# Reshaping a minibinder for a DNA repair enzyme

The target is a very-short-patch-repair endonuclease from Actinomycetes, possibly just one domain of the full protein.

Target sequence: MHERNRGRAGTSEADRLLRSAGEGGHSEAERILHRLLRSAGFTGWAAHVWDHGFEIDVAFVRRRVAIEVDGWAWHRDPARFNRDAERQNILVNAGWHVLRFTWHRLTLDQEGVLAEIRTALARH

The starting design is a minibinder of 69 residues: SNSMTKKEKKAFRKIDKEVKKLYKKLKKGKVKPKDVLKLMKKVKKSGLSAEIVKVFMPFLIAILIVALQ

Predicted structure:
Amino acid sequence: MHERNRGRAGTSEADRLLRSAGEGGHSEAERILHRLLRSAGFTGWAAHVWDHGFEIDVAFVRRRVAIEVDGWAWHRDPARFNRDAERQNILVNAGWHVLRFTWHRLTLDQEGVLAEIRTALARH
Amino acid sequence: SNSMTKKEKKAFRKIDKEVKKLYKKLKKGKVKPKDVLKLMKKVKKSGLSAEIVKVFMPFLIAILIVALQ
């Protein structure tokens, strides 16, 4: 990652503030996902399931389907991106089929989200 | 119901695009506080649900704070 941006003091504080705001978007995305699963009648899932040192947002444990949500599609931290990739590889190698949805998709394309979840559960 | 109407989806996409554009300008140091305030007013007048407004507004407030520095 480069360290050059629009002034170091302002840039560092801006990054912290924007990350903090983005964490709230994750909570809203989780709330939408839980509501979708309940209203569509999905059973066998639990929230905040721990495996291999990671907390999975939503897991169908018997089927080994993990669902991760992102709060914001348009911002990204390179360090977080690398950590997320490493986490996903560990979960996949542990036998999880991993789905990932953004708050944008959970808000605008709920039918597509549900269809992808059904497809994953049908194969596992 | 949590389904959005066609009008609500259009408003969502427009605001989402404007927030992304403002964020890109922020990374370049080119954001004026008045432009952030105008977009915040547009979000409040958009007809979007309170739940959706609660996602956009904290991010816009963070941009505003940075722009005021």

The site on the target spans a helical stretch carrying A14, L17, L18, A21 and E28, a loop with W72, W74 and H75, and another helix bearing W103, H104, T107 and L108. The binder meets this largely hydrophobic surface with its helices 1 and 3.

All structures and outcomes here come from computational predictions assessed at the interface, and none is measured. Each trial is compared with the baseline, the best design so far.

## Trial 1: F12->L, R13->D, F56->R

With F12->L and R13->D in helix 1 and F56->R in helix 3, computed binding goes down sharply. The binder's F12 originally rests against target W103, H104, T107 and L108, and its F56 against target W74 and W103. The variant cannot be placed reliably. Shrinking one hydrophobic side chain and charging the other are plausible causes, though neither is isolated.

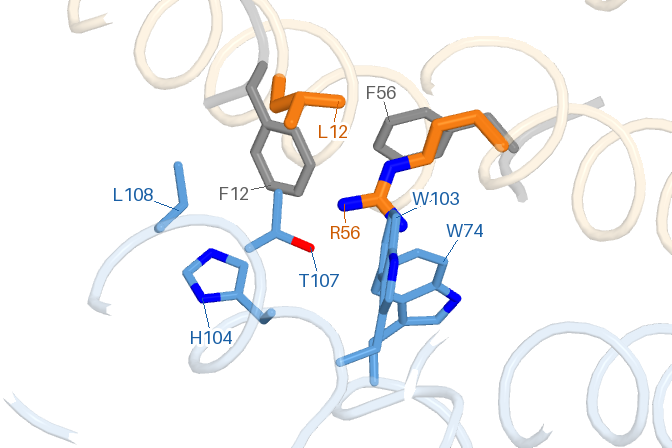
F12->L and F56->R overlaid on the earlier pose, with old side chains gray, new ones orange, and target W74, W103, H104, T107 and L108 blue. Here and below, any dashes link polar atoms that lie close in one sampled model; the description keeps to bonds found in a majority of the models.

## Trial 2: M4->F, K20->Q, Y23->F

The combination of M4->F, K20->Q and Y23->F ranks far worse. In the baseline, the binder's loop residue M4 touches target T107 and L108, while helix 1 sets K20 against target W74 and Y23 against target L18 and H75. No dependable complex emerges afterward, so the harmful change is hard to identify.

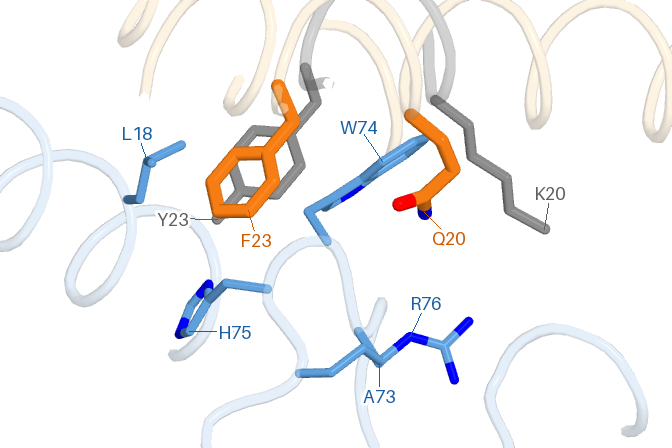
Y23->F and K20->Q with target L18, W74 and H75.

## Trial 3: F12->Y, K27->E

Pairing F12->Y with K27->E, both in helix 1, has a negative predicted effect, and the binder's placement becomes uncertain. Its K27 has no lasting contact with the target, which points suspicion at position 12. Tyrosine's added hydroxyl may fit poorly beside target W103 and L108, although the charge reversal could also matter.

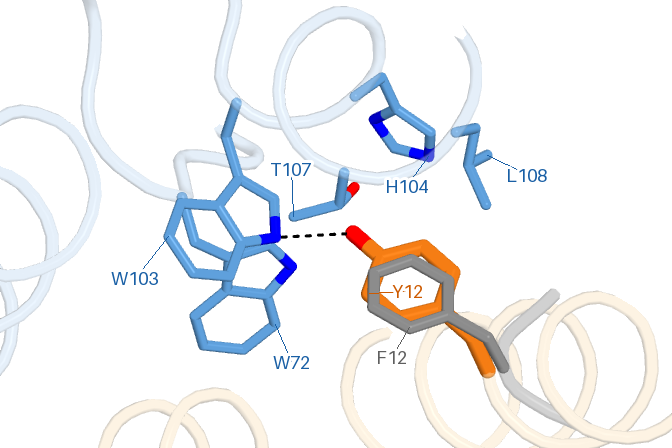
F12->Y with target W103, H104, T107 and L108.

## Trial 4: R13->W, I63->V

R13->W in helix 1 and I63->V in helix 3 together come out far behind in the prediction. Both start at the margins, with R13 grazing target L108 and I63 grazing target L18. Such light contacts do not explain why the variant has no convincing bound arrangement.

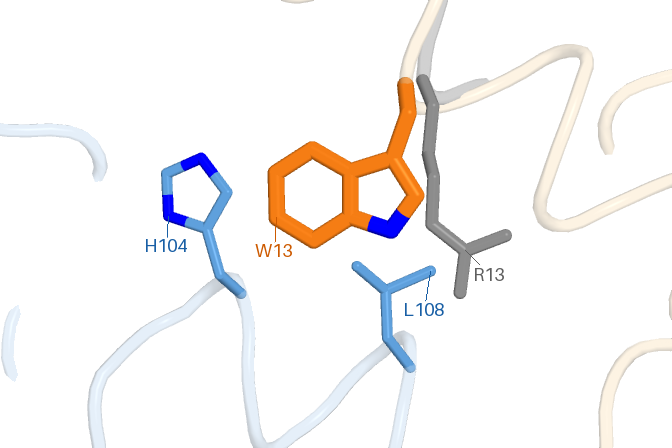
R13->W with target H104 and L108.

## Trial 5: F12->M

On its own, F12->M is disfavored by the calculation. Methionine still reaches target W103 and L108 but gives up H104 and T107, and the binder's I52 also loses target T107. A flexible, narrow chain apparently covers this patch less well than a flat phenyl ring.

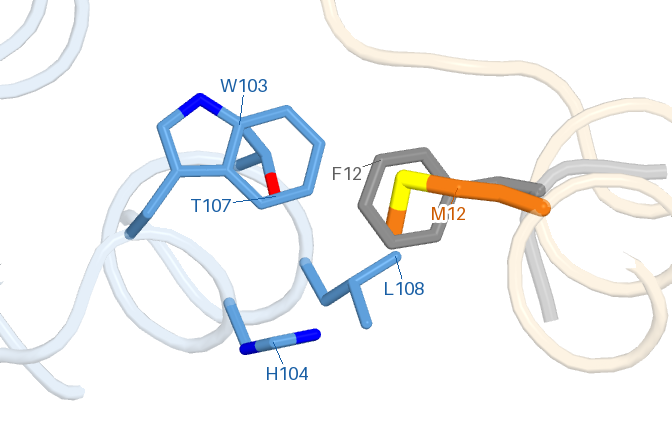
F12->M beside target W103, H104, T107 and L108.

## Trial 6: F56->V

The helix 3 change F56->V lowers computed binding. Phenylalanine lies against target W74 and W103, whereas with valine the binder has no well-defined position. Valine is hydrophobic too, but is probably too short to reach across these tryptophans.

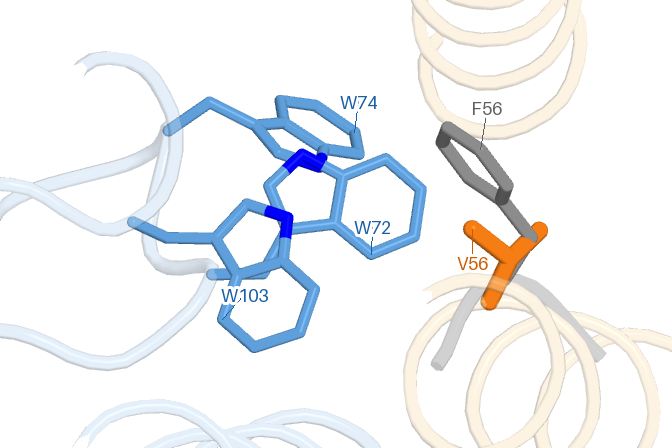
F56->V with target W72, W74 and W103.

## Trial 7: E51->K

E51->K, in helix 3, comes out ahead in the prediction and joins the baseline. The glutamate only brushes target E28, another negative residue, while lysine lies along target E28 and R31. Trading repulsion for attraction may outweigh having the target's positive R31 and R35 nearby. Elsewhere, binder D16 gains a hydrogen bond to target W74, and binder L26 and F59 reach target L18 and G22, respectively.

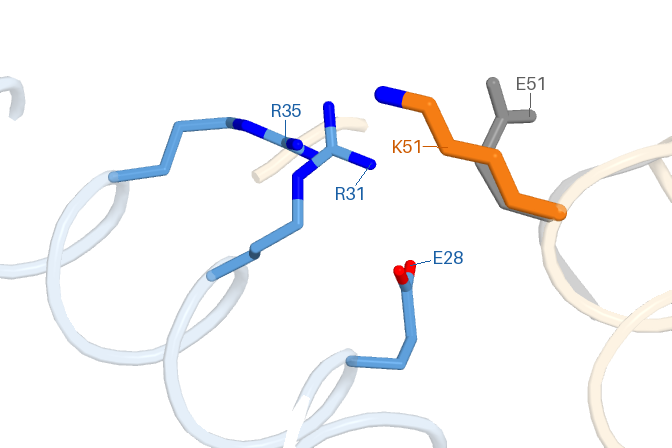
E51->K with target E28, R31 and R35.

## Trial 8: S3->F

For S3->F, in the binder's N-terminal loop, the predicted effect is strongly negative. The small polar serine has no consistent partner on the target, yet with a bulky ring there the modelled complex becomes unreliable. The contacts offer no explanation.

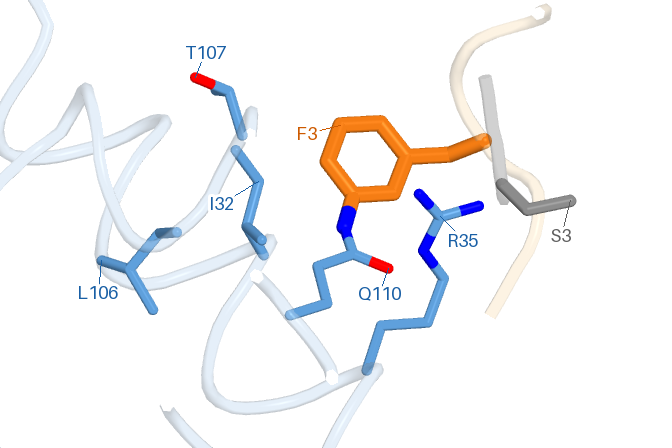
S3->F with target I32, R35, L106, T107 and Q110.

## Trial 9: P58->E

P58->E ranks better and is carried forward. Proline skims target A21, and glutamate only skims A21 and G24. The binder even loses a hydrogen bond from Y23 to target H75, along with L26's contact with target L18 and F59's with target A21. Since the contacts do not account for the gain, it may come from the backbone: proline lacks the amide hydrogen used in helical bonding, so replacing it could steady helix 3.

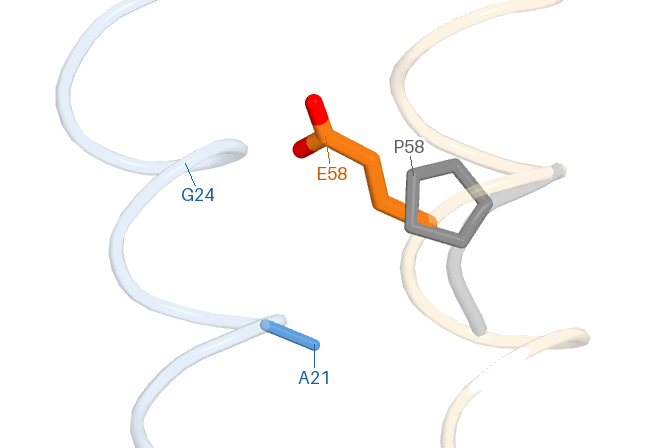
P58->E with target A21 and G24.

## Trial 10: K20->N, Y23->L, A62->R

Together, K20->N, Y23->L and A62->R are heavily disfavored by the calculation. In helix 1, N20 loses target W74 and scarcely reaches W72. The binder's L23 keeps target L18 and W74 but loses H75, including tyrosine's hydrogen bond to its backbone. In helix 3, alanine nestles against target L17 and L18, while the long, charged arginine merely grazes target S20 and G24. Any of these losses could contribute.

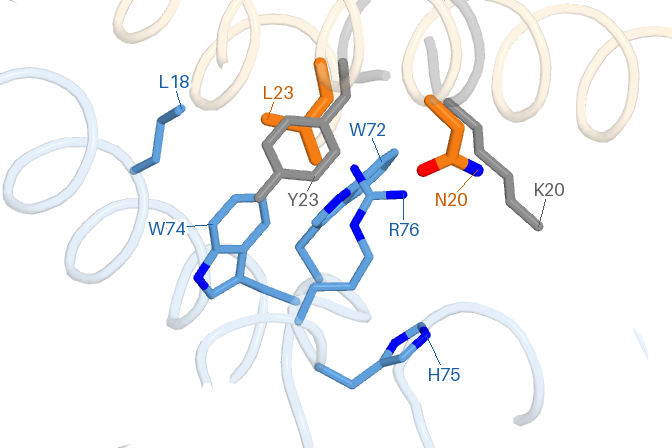
Y23->L and K20->N with target L18, W72, W74 and H75.

## Trial 11: S3->F, K20->E

When S3->F is paired with K20->E, computed binding goes down. The new ring finds target Q110, but glutamate hardly touches target W74, and binder A62 loses target L18. Lysine's long, positively charged chain probably suits the electron-rich tryptophan better than a shorter acid does.

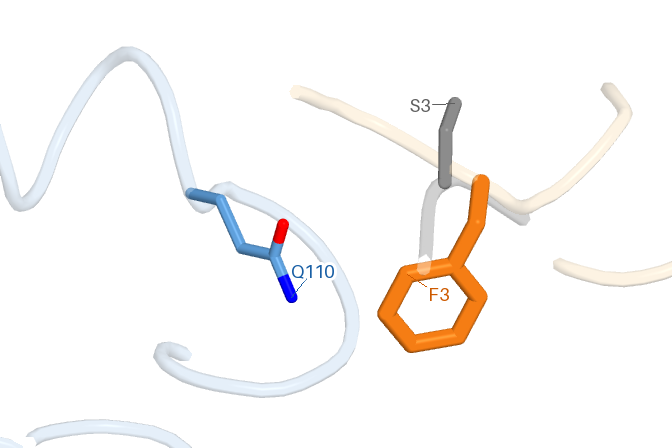
S3->F with target Q110.

## Trial 12: V55->P

V55->P falls far behind in the prediction. Valine sits among target G25, E28, W72 and W103, and proline keeps all but G25. One turn away, binder K51 parts from target R31. Proline may distort helix 3 just where it needs to fit closely.

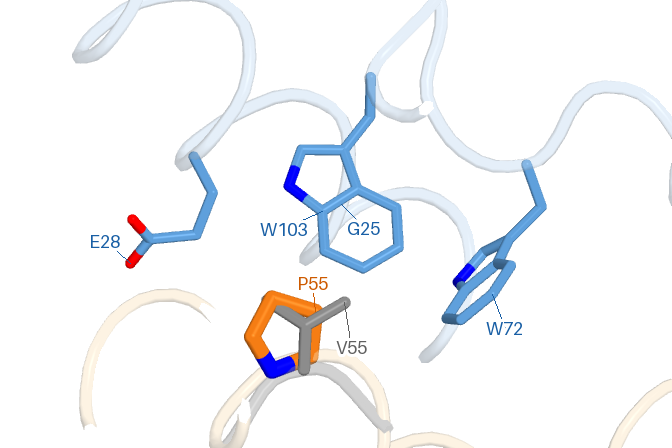
V55->P with target G25, E28, W72 and W103.

## Trial 13: S3->F

Tried alone on the baseline that now includes E58, S3->F leaves computed binding about the same and is not kept. The ring touches target E111, while binder V55 loses target G25. Its shifting partners suggest that it has no particular pocket, and the contrast with trial 8 shows how a predicted effect can vary between very similar designs.

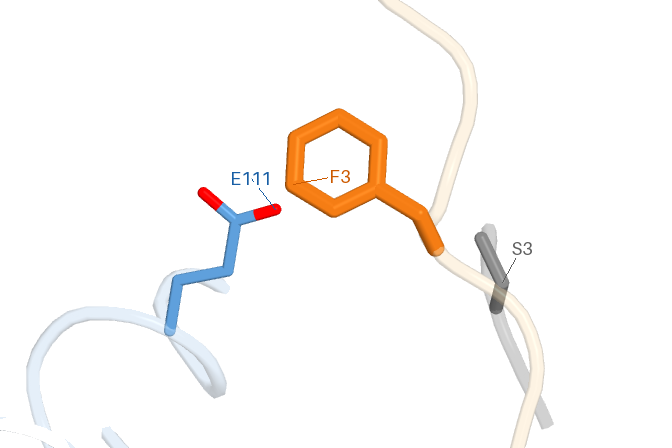
S3->F with target E111.

## Trial 14: V55->Y

V55->Y ranks much worse, leaving no trustworthy bound pose. Valine occupies the space between the target's G25 and E28 and its W72 and W103, which is probably too tight for tyrosine. Taken with the proline result, this suggests a need for a compact residue that preserves the helix.

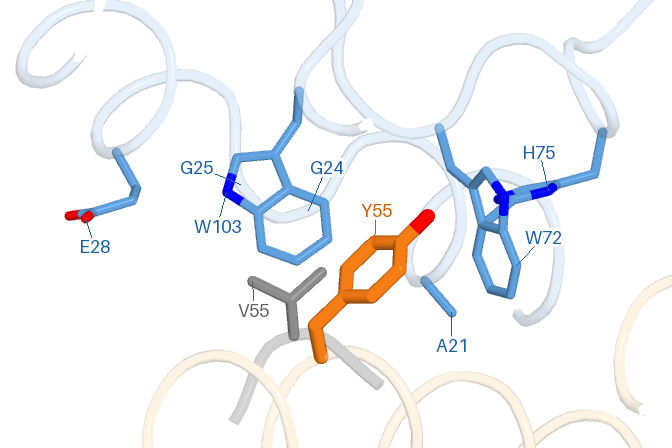
V55->Y amid target G25, E28, W72 and W103.

## Trial 15: F56->L

With F56->L, computed binding drops steeply. Leucine touches target W72 and W103, just as phenylalanine does in this baseline, and the only contact lost is between binder A62 and target L18. That seems too little to explain the drop. Since valine also falls short here, the aromatic ring's size and shape probably matter.

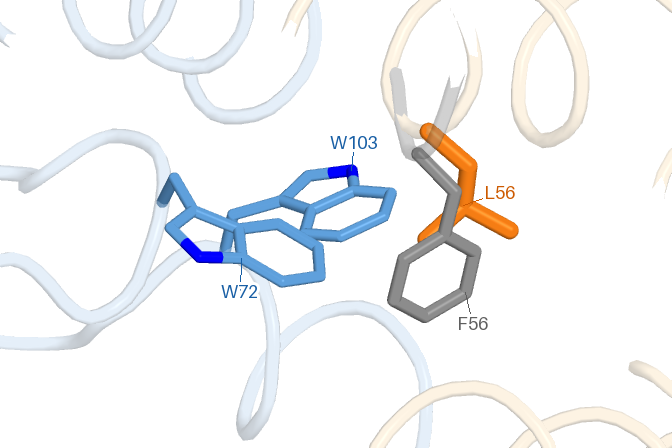
F56->L with target W72 and W103.

## Trial 16: R13->E, F59->M, V66->I

R13->E, F59->M and V66->I have a positive predicted effect as a group, and all enter the baseline. The binder's E13 makes fuller contact with target L108 than arginine does. In helix 3, M59 keeps target W72 and gains A21, while letting go of L18, W74 and H75. Isoleucine, a carbon larger than valine, extends position 66 from target A14 to L17 and L18, and binder L26 regains target L18. Better coverage of these leucines may help, but no single change can take the credit.

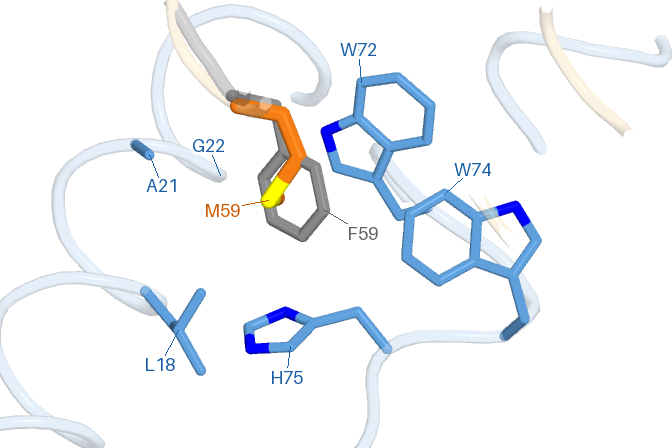
F59->M with target L18, A21, W72, W74 and H75.

## Trial 17: I52->L, F56->L, I66->F

The helix 3 changes I52->L, F56->L and I66->F put the design far behind in the prediction. Beforehand, I52 meets target W103, F56 meets target W72 and W103, and I66 covers target A14, L17 and L18. Although every replacement is hydrophobic, the docking becomes doubtful. F56->L is a likely contributor, given its effect alone.

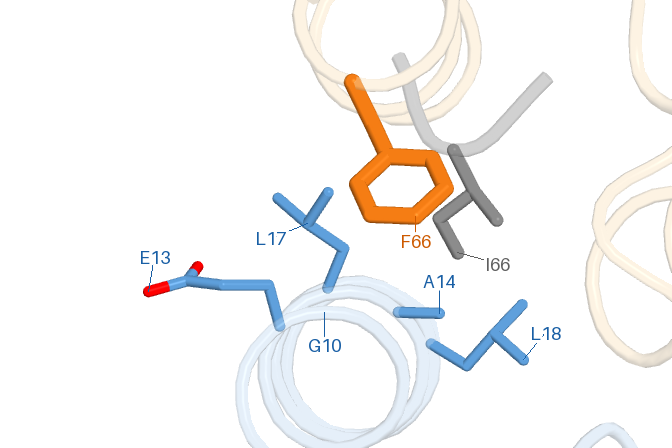
I66->F with target A14, L17 and L18.

## Trial 18: D16->Y, K20->R

The helix 1 pair D16->Y and K20->R is favored by the calculation and is kept. Aspartate hydrogen-bonds to target W74 and touches H104. Tyrosine trades that bond for broad contact with target W72, W74, W103 and H104. Arginine keeps position 20 against target W74, and binder V19 gains target W72. Filling the aromatic cluster is a plausible source of the gain, although neither change is tested alone.

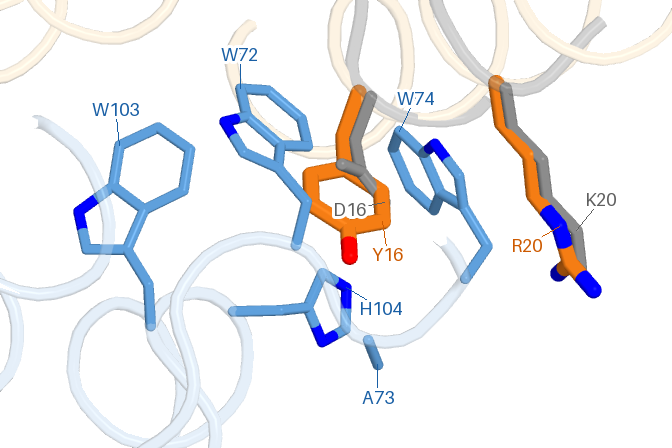
D16->Y and K20->R with target W72, W74, W103 and H104.

## Trial 19: K9->M, V55->Y, M59->F

Combining K9->M, V55->Y and M59->F has a large negative predicted effect. In the baseline, K9 in helix 1 leans on target L108, while V55 and M59 both adjoin target W72. The variant finds no clear seat on the target. Crowding by tyrosine would fit trial 14, but the other changes may share the blame.

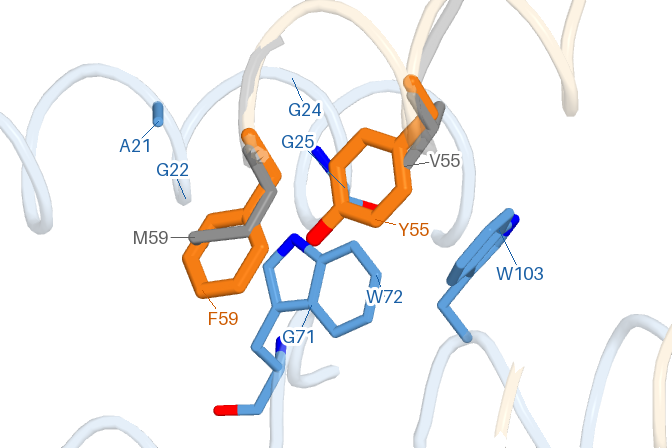
V55->Y and M59->F overlaid on the earlier pose, with target A21, G25, W72 and W103.

## What this target wants from a binder

The best design comes from trial 18 and ranks far above the start in predicted binding. It carries R13->E, D16->Y, K20->R, E51->K, P58->E, F59->M and V66->I.

Final sequence: SNSMTKKEKKAFEKIYKEVRKLYKKLKKGKVKPKDVLKLMKKVKKSGLSAKIVKVFMEMLIAILIIALQ

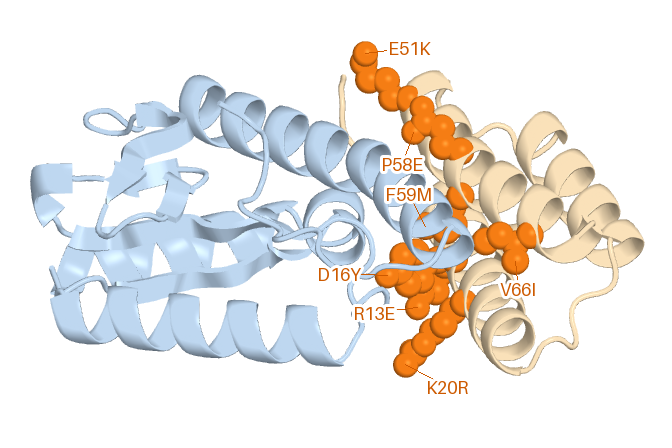
The final complex, with the target pale blue, the binder pale orange and side chains that differ from the start as orange spheres.

The final interface is modelled with confidence, and at its center the predictions favor aromatic side chains. Binder F12 covers the target helix from W103 to L108, while binder Y16 and F56 meet the target's tryptophans. Binder Y23 spans target L18, W74 and H75, with a hydrogen bond to the histidine.

Around these rings, the favored design uses aliphatic residues: a compact V55 beside target G25, I52 against target W103, M59 against target A21 and W72, and A62 and I66 along the target helix near L17. Its charged residues include a long positive chain at position 20 by target W74, K51 by target E28, and E13, which hydrogen-bonds to target H104. Several of these choices are tested only in combination.

The predictions argue against proline within helix 3, a bulky ring at binder position 55 and nonaromatic replacements for F12 or F56, and they show no benefit from phenylalanine at position 3. On this surface they favor side chains whose size and shape fit, as well as their hydrophobicity.